The target is a putative zinc ribbon domain-containing protein from the Patescibacteria group.

Target sequence: MEEKPRCQSCGMPLGIGFYGTDADGRASEEYCKLCFENGRFREPNLTLEEMIGRSIANMVDDLYMRQEEAEHLATTVIPKLKRWVGTPQIK

Starting minibinder: PSEREIEREREQIRLVARRIVEKIRDKGDYDKAFFLFLQYIALLAEDADSDDVALKFYELVEKHRDDWEKLEEELENFMFEVWLKAAEAQ

Predicted complex (target, then binder):
């Protein structure tokens, strides 16, 4: 079963026109354009909790997802992404 | 899928299509609109090809650049077709 590429910062599927860029200007293979540009995260100080909260708000407000469903999806997916794995975030 | 499930899903899809168009029309934010489109398609059909989805978005936006209502309608139609195909593959 083929695994689809996802942004390792926000969890979004990656496709033509949505990839970020590495420091050499080539398309990033790991991060989307909203998260990553020129080899750097656009928001380098963003915390795991802030990313989760933003993702929940987007899904509820813009996709009309139920709060509980959005919370489950974001908290299940985002902490496992490469950017956030091993982050010492204490709630 | 039942007729009730189809009608319910179509109503949700219509709301999302409107929200996507609002990001462009109200804010000029094509990247956010694209983000929402990709995100929602992935929720509707986990195995959808992200490159095909991206190319479709750009096609529709370019085709209907002066007609927000038509863009909204076409986004709704495409997303519904994606959902229906995935639902019928069950």
């Amino acid at each position: 079963m083929e695994e689809k590429p996802r942004c390792q910062s926000c969890g979004m599927p990656l496709g033509i026109g949505f990839y970020g860029t590495d420091a050499d200007g080539r398309a990033s293979e790991e991060y989307c354009k909203l998260c990553f540009e020129n080899g750097r995260f656009r928001e380098p100080n963003l915390t795991l909790e802030e990313m989760i909260g933003r993702s929940i708000a987007n899904m509820v407000d813009d996709l009309y997802m139920r709060q509980e469903e959005a919370e489950h999806l974001a908290t299940t997916v985002i902490p496992k992404l490469k950017r956030w794995v091993g982050t010492p975030q204490i709630k | 899928p039942s007729e009730r499930e189809i009608e319910r899903e179509r109503e949700q899809i219509r709301l999302v299509a409107r929200r996507i168009v609002e990001k462009i029309r109200d804010k000029g934010d094509y990247d956010k609109a694209f983000f929402l489109f990709l995100q929602y398609i992935a929720l509707l059909a986990e195995d959808a090809d992200s490159d095909d989805v991206a190319l479709k978005f750009y096609e529709l936006v370019e085709k209907h650049r002066d007609d927000w209502e038509k863009l909204e309608e076409e986004l709704e139609n495409f997303m519904f077709e994606v959902w229906l195909k995935a639902a019928e593959a069950q």

All structures and binding effects here are computed rather than measured, and may be mistaken.

Scoring of A42L against the target predicts a tie with the starting design, which stays. At this position on binder helix 2, alanine and leucine both rest against target P13. The larger side chain finds no new partner, and elsewhere binder K32 loses its salt bridge to target D62.

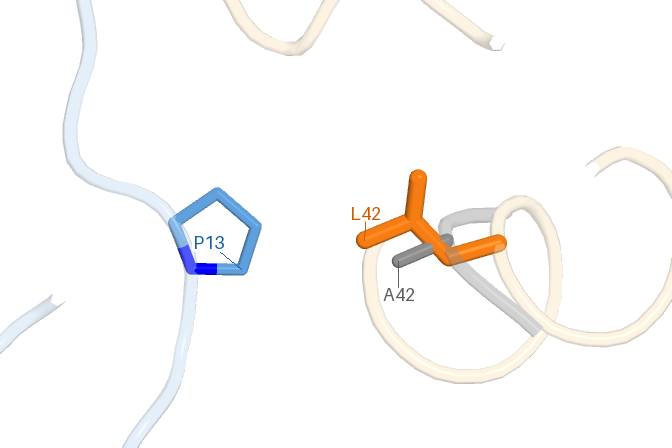
A42L beside target P13, with the old side chain in gray, the new one in orange and the target in blue. Only one of the repeated predictions is pictured each time, with dashes for its possible hydrogen bonds; the text goes by what most predictions agree on, which may be fewer bonds.

F34L+D51I — predicted call: worse than the start. On helix 2, leucine keeps the contact with target F18. On helix 3, isoleucine still touches target I16 but cannot make aspartate's hydrogen bond to its backbone. That loss is a plausible cause, though this design doesn't separate the two substitutions.

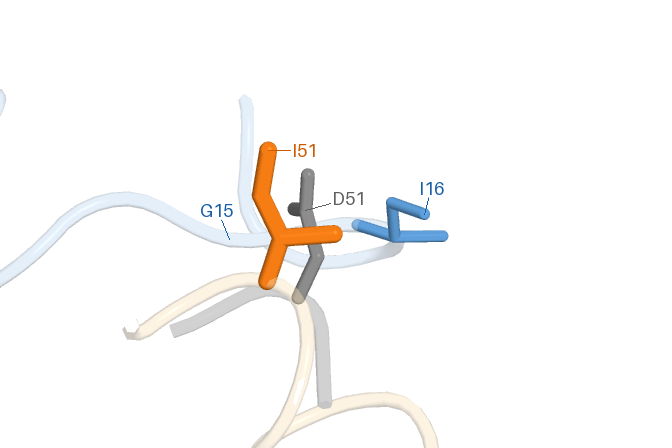
D51I with target G15 and I16.

The D51H variant is predicted to bind less tightly than the start. Histidine also stays against target I16 without the backbone hydrogen bond. Since two different replacements share that loss, the aspartate's bond probably matters more than simply filling the space.

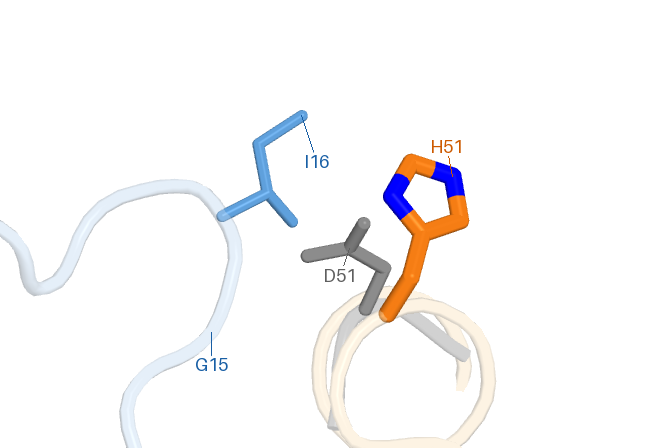
D51H with target G15 and I16.

Modelling places A48V level with the start, so it isn't kept. The backbone of this loop alanine hydrogen-bonds to target K4, whereas valine makes no lasting contact. Binder L38 meanwhile gains packing against target M12 and P13, which may offset the loss.

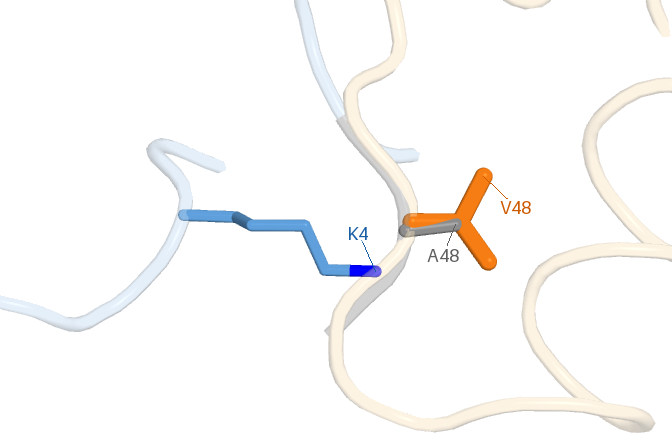
A48V with target K4.

Y40M — predicted call: no difference, and tyrosine stays. Both side chains reach from helix 2 to target L63, suggesting that this contact needs a hydrophobic surface but not necessarily an aromatic ring.

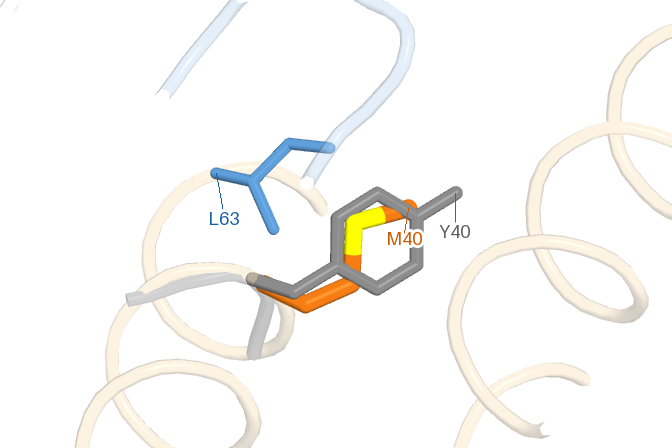
Y40M with target L63.

The E46K variant is expected to bind about as tightly as the start and is set aside. Neither glutamate nor lysine holds a contact with the target from this loop position, which may be why reversing the charge matters so little.

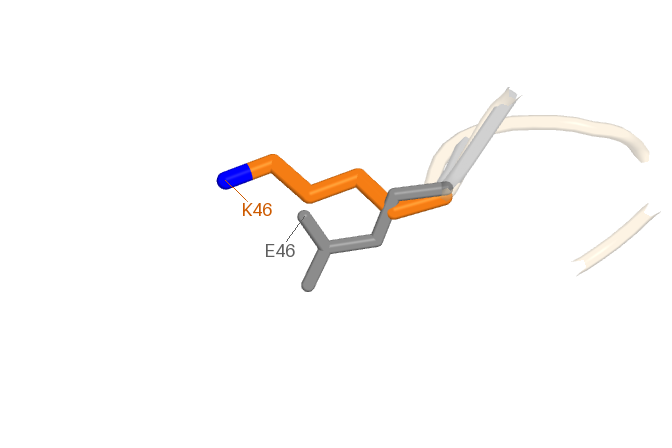
E46K, with no target residue near enough to draw.

Scoring of F35M predicts an improvement on the start, making it the best design so far. On helix 2, methionine meets the same target residues as phenylalanine: M12, F18 and L34. Elsewhere, binder A42 loses contact with target P13. The contacts alone don't explain the gain, but a flexible side chain may fit this hydrophobic patch better than a rigid ring.

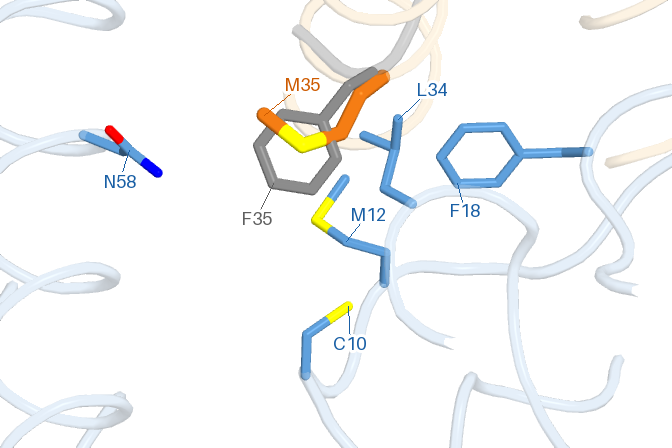
F35M among target C10, M12, F18, L34 and N58.

M35N — predicted call: worse, so methionine stays. Asparagine still lies against target M12, F18 and L34, but it is shorter and polar. Burying an amide among greasy side chains probably costs hydrogen bonds to water while returning little.

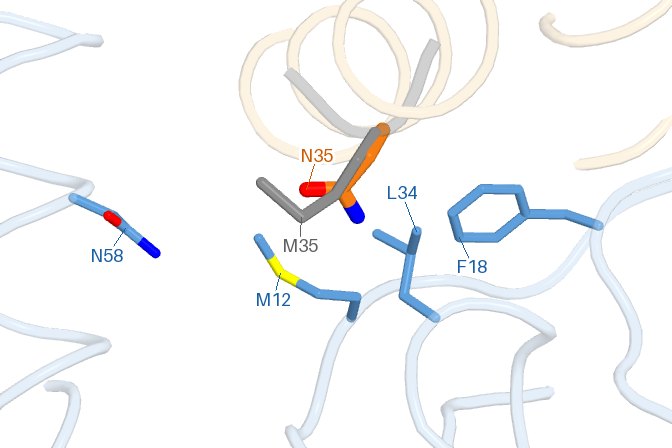
M35N among target M12, F18, L34 and N58.

With K32W added, the complex is predicted to be about as tight as with F35M alone, and lysine is retained. In this background, both the old and new helix 2 residues only graze target N58 and D62, so there appears to be little lost or gained.

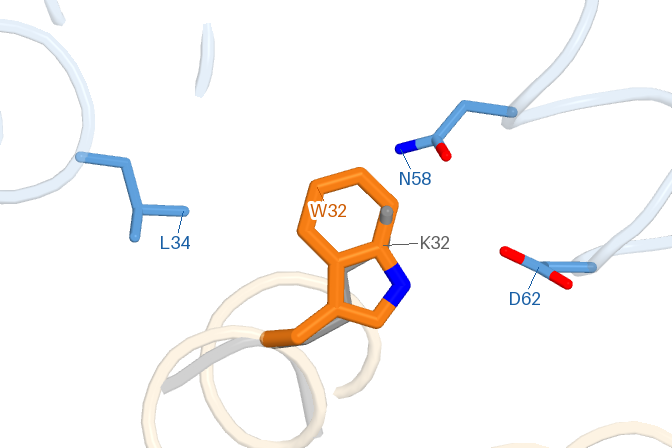
K32W with target L34, N58 and D62.

Modelling puts E46P+S50M above the best design so far, and both substitutions join F35M. On helix 3, serine only skims target P13, L14 and G15, while methionine settles against P13. In the loop, proline brushes target K4, where glutamate had no stable contact. Binder A42 regains target P13, and binder Y58 loses a hydrogen bond to the backbone of target I16. Better cover for P13 or a stiffer loop could be responsible, but neither substitution can be credited alone.

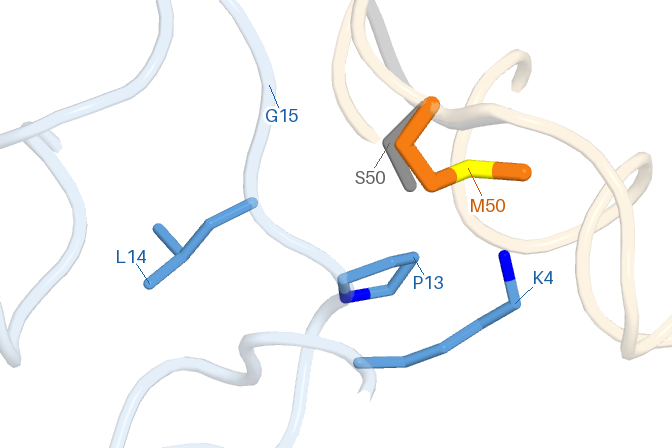
S50M with target K4, P13, L14 and G15.

V16L+K23A — predicted call: far worse, and the pair is dropped. Both sit on helix 1. Valine contacts target L63 and Y64, but leucine keeps only L63, and alanine removes lysine's salt bridge to target D62. Binder Q12 also loses its hydrogen bond to the backbone of target L63, and binder F34 comes away from target G17. The lost charge pair, a helix nudged by the bulkier leucine, or both could account for the fall.

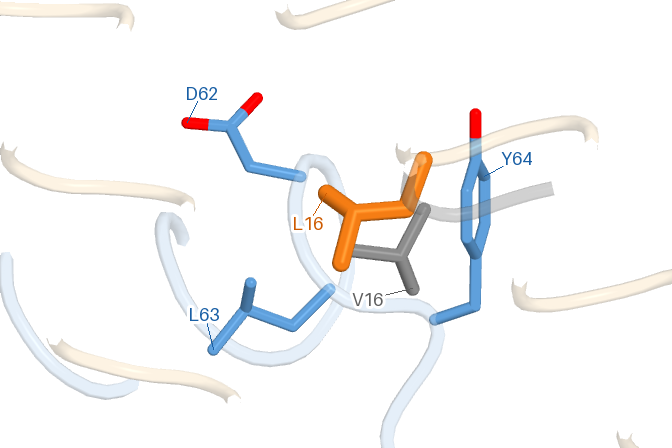
V16L with target D62, L63 and Y64.

The Q39N variant is predicted to bind less tightly than the best design so far. Glutamine on helix 2 spans target M12 and L63, while asparagine touches only L63. The amide is the same but sits one methylene closer to the backbone, which points to reach or positioning as the problem.

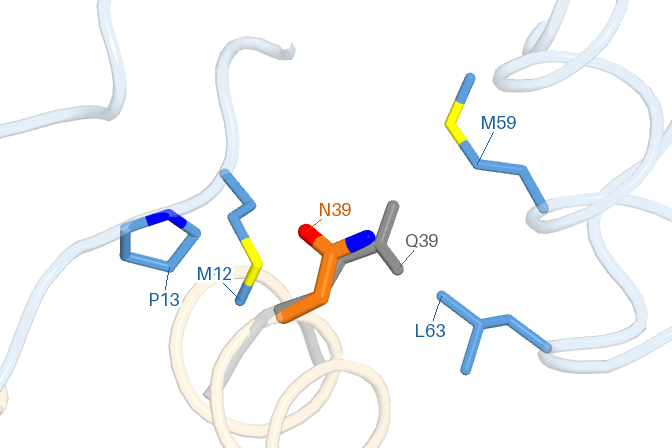
Q39N with target M12, P13, M59 and L63.

Scoring of L36I predicts a tie with the best design so far, so leucine remains. Either isomer lies against target D62 from helix 2, and moving the branch point seems to matter little.

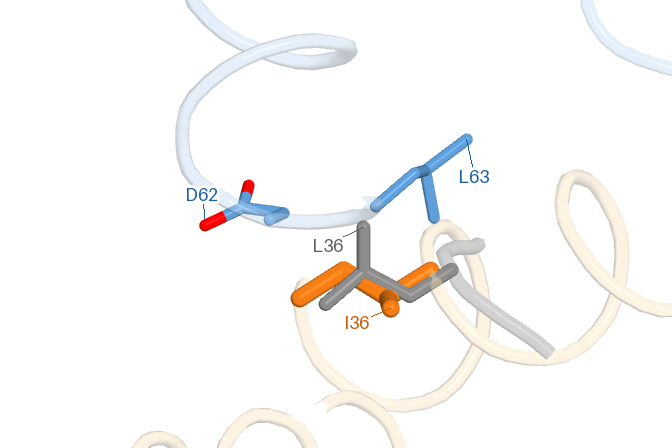
L36I with target D62 and L63.

K32W, now on top of F35M+E46P+S50M — predicted call: better, and it is carried forward. Here lysine makes a hydrogen bond to target N58 and a salt bridge to target D62, while tryptophan only brushes D62, so the contacts don't explain the improvement. The same substitution was neutral before E46P+S50M, a reminder that a predicted effect can depend on the rest of the sequence.

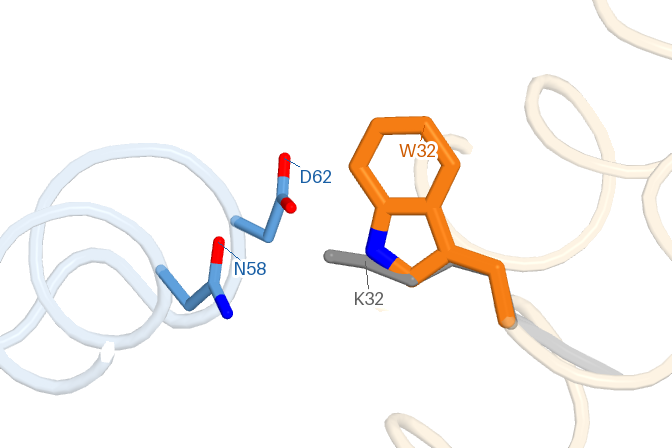
K32W with target N58 and D62.

With Q39N in the design that now carries W32, binding is predicted to be far weaker. This time asparagine keeps target M12 and L63 and adds P13, while binder R19 stops packing against target Y64. Losing M12 therefore can't be the general explanation. The shorter side chain may instead alter how the helices sit on the target.

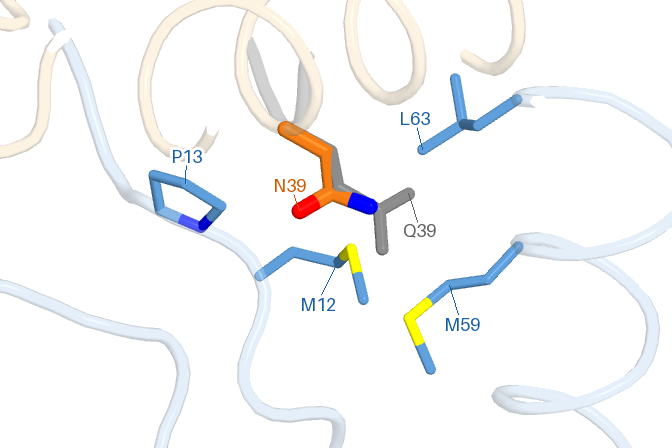
Q39N in the W32 binder, with target M12, P13, M59 and L63.

Modelling of L36I in this background places it level with the best design so far, and it isn't adopted. Isoleucine preserves the contact with target D62. Binder W32 gains packing against target N58 and a hydrogen bond to D62, while binder V16 loses target Y64, so the changes may cancel.

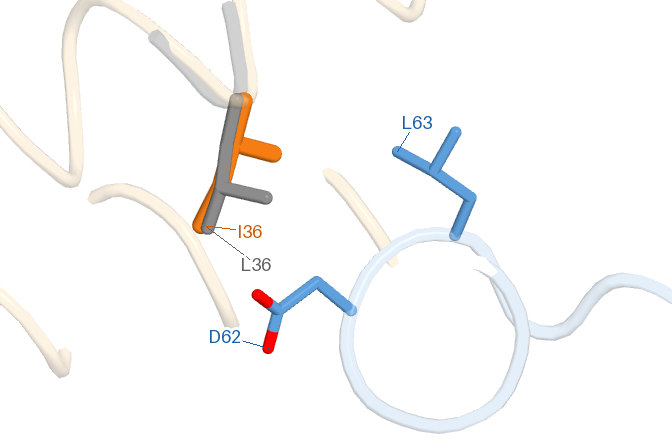
L36I in the W32 binder, with target D62 and L63.

Q39N+L43F — predicted call: far worse. On helix 2, leucine touches only target M65, whereas phenylalanine also reaches M59, L63 and L73. Asparagine keeps target M12 but trades L63 for P13. Binder W32 gains target L34, but binder R19 loses both its hydrogen bond to the backbone of target D61 and its packing against Y64. The ring's wider reach doesn't rescue Q39N, and the effect of L43F alone is unknown.

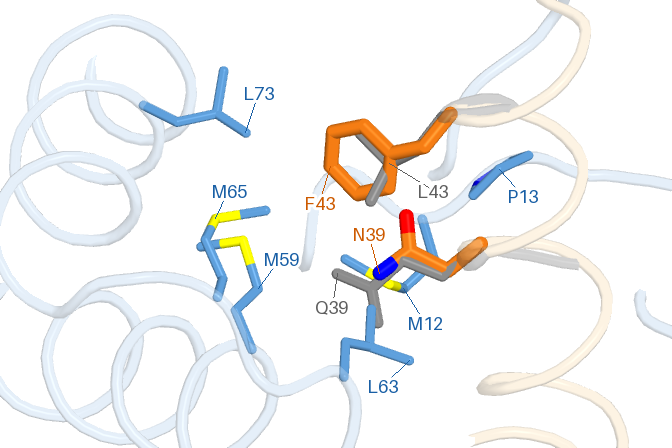
Q39N+L43F with target M12, P13, M59, L63, M65 and L73.

The V61A variant is expected to bind less tightly than the best design so far, so valine stays. Neither residue makes a lasting target contact from this helix 3 position, so the interface offers no explanation. Trimming the side chain may loosen the binder's own packing.

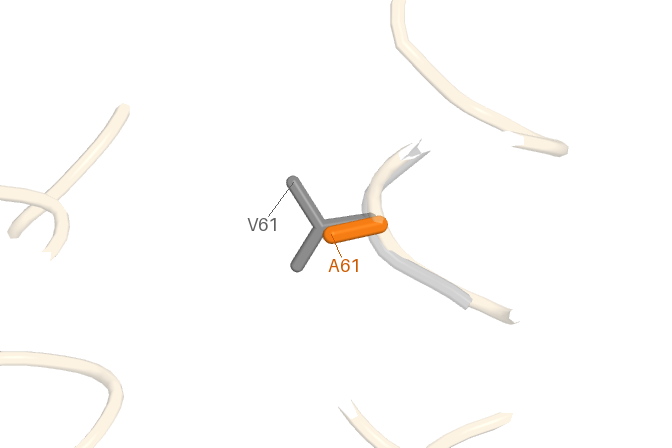
V61A, with no target residue near enough to draw.

The best design overall is K32W+F35M+E46P+S50M. It is predicted to be far better than the start, with a confidently modelled interface.

Final sequence: PSEREIEREREQIRLVARRIVEKIRDKGDYDWAFMLFLQYIALLAPDADMDDVALKFYELVEKHRDDWEKLEEELENFMFEVWLKAAEAQ

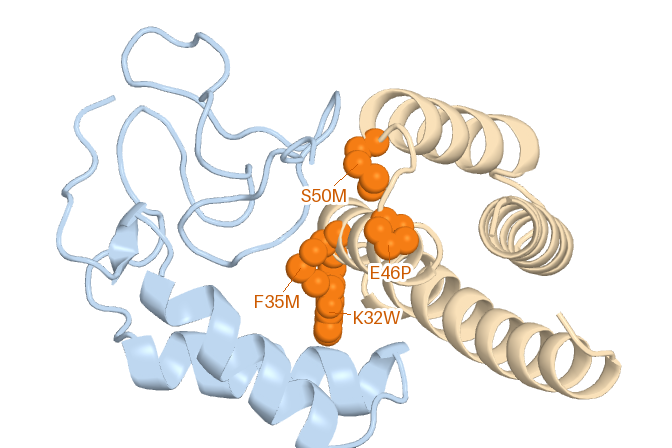
The final complex, with the target in pale blue, the binder in pale orange and the side chains that differ from the start as orange spheres.

The predictions favor a binder that covers this target's hydrophobic patches and secures their edges with polar contacts. Against target M12, F18 and L34, binder position 35 does best with methionine, of the residues tried, while binder F34 and L38 also cover F18. Binder A42 and M50 cover target P13, although M50 is supported only together with P46. Position 39 favors glutamine's length between target M12 and L63. Tryptophan at 32 helps in the P46/M50 background, for reasons that remain unclear.

Along target D61 to Y64, the favored design keeps binder L15 and V16 for packing, Q12 and R19 for hydrogen bonds, and K23 for its positive charge opposite D62. It also keeps binder D31 paired with target K33, and binder D51 bonded to the backbone of target I16. Binder positions 36, 40 and 42 tolerate the hydrophobic swaps tried, without benefit. The predictions argue against asparagine at 35 or 39, giving up the aspartate at 51, combining V16L with K23A, and shrinking V61 to alanine.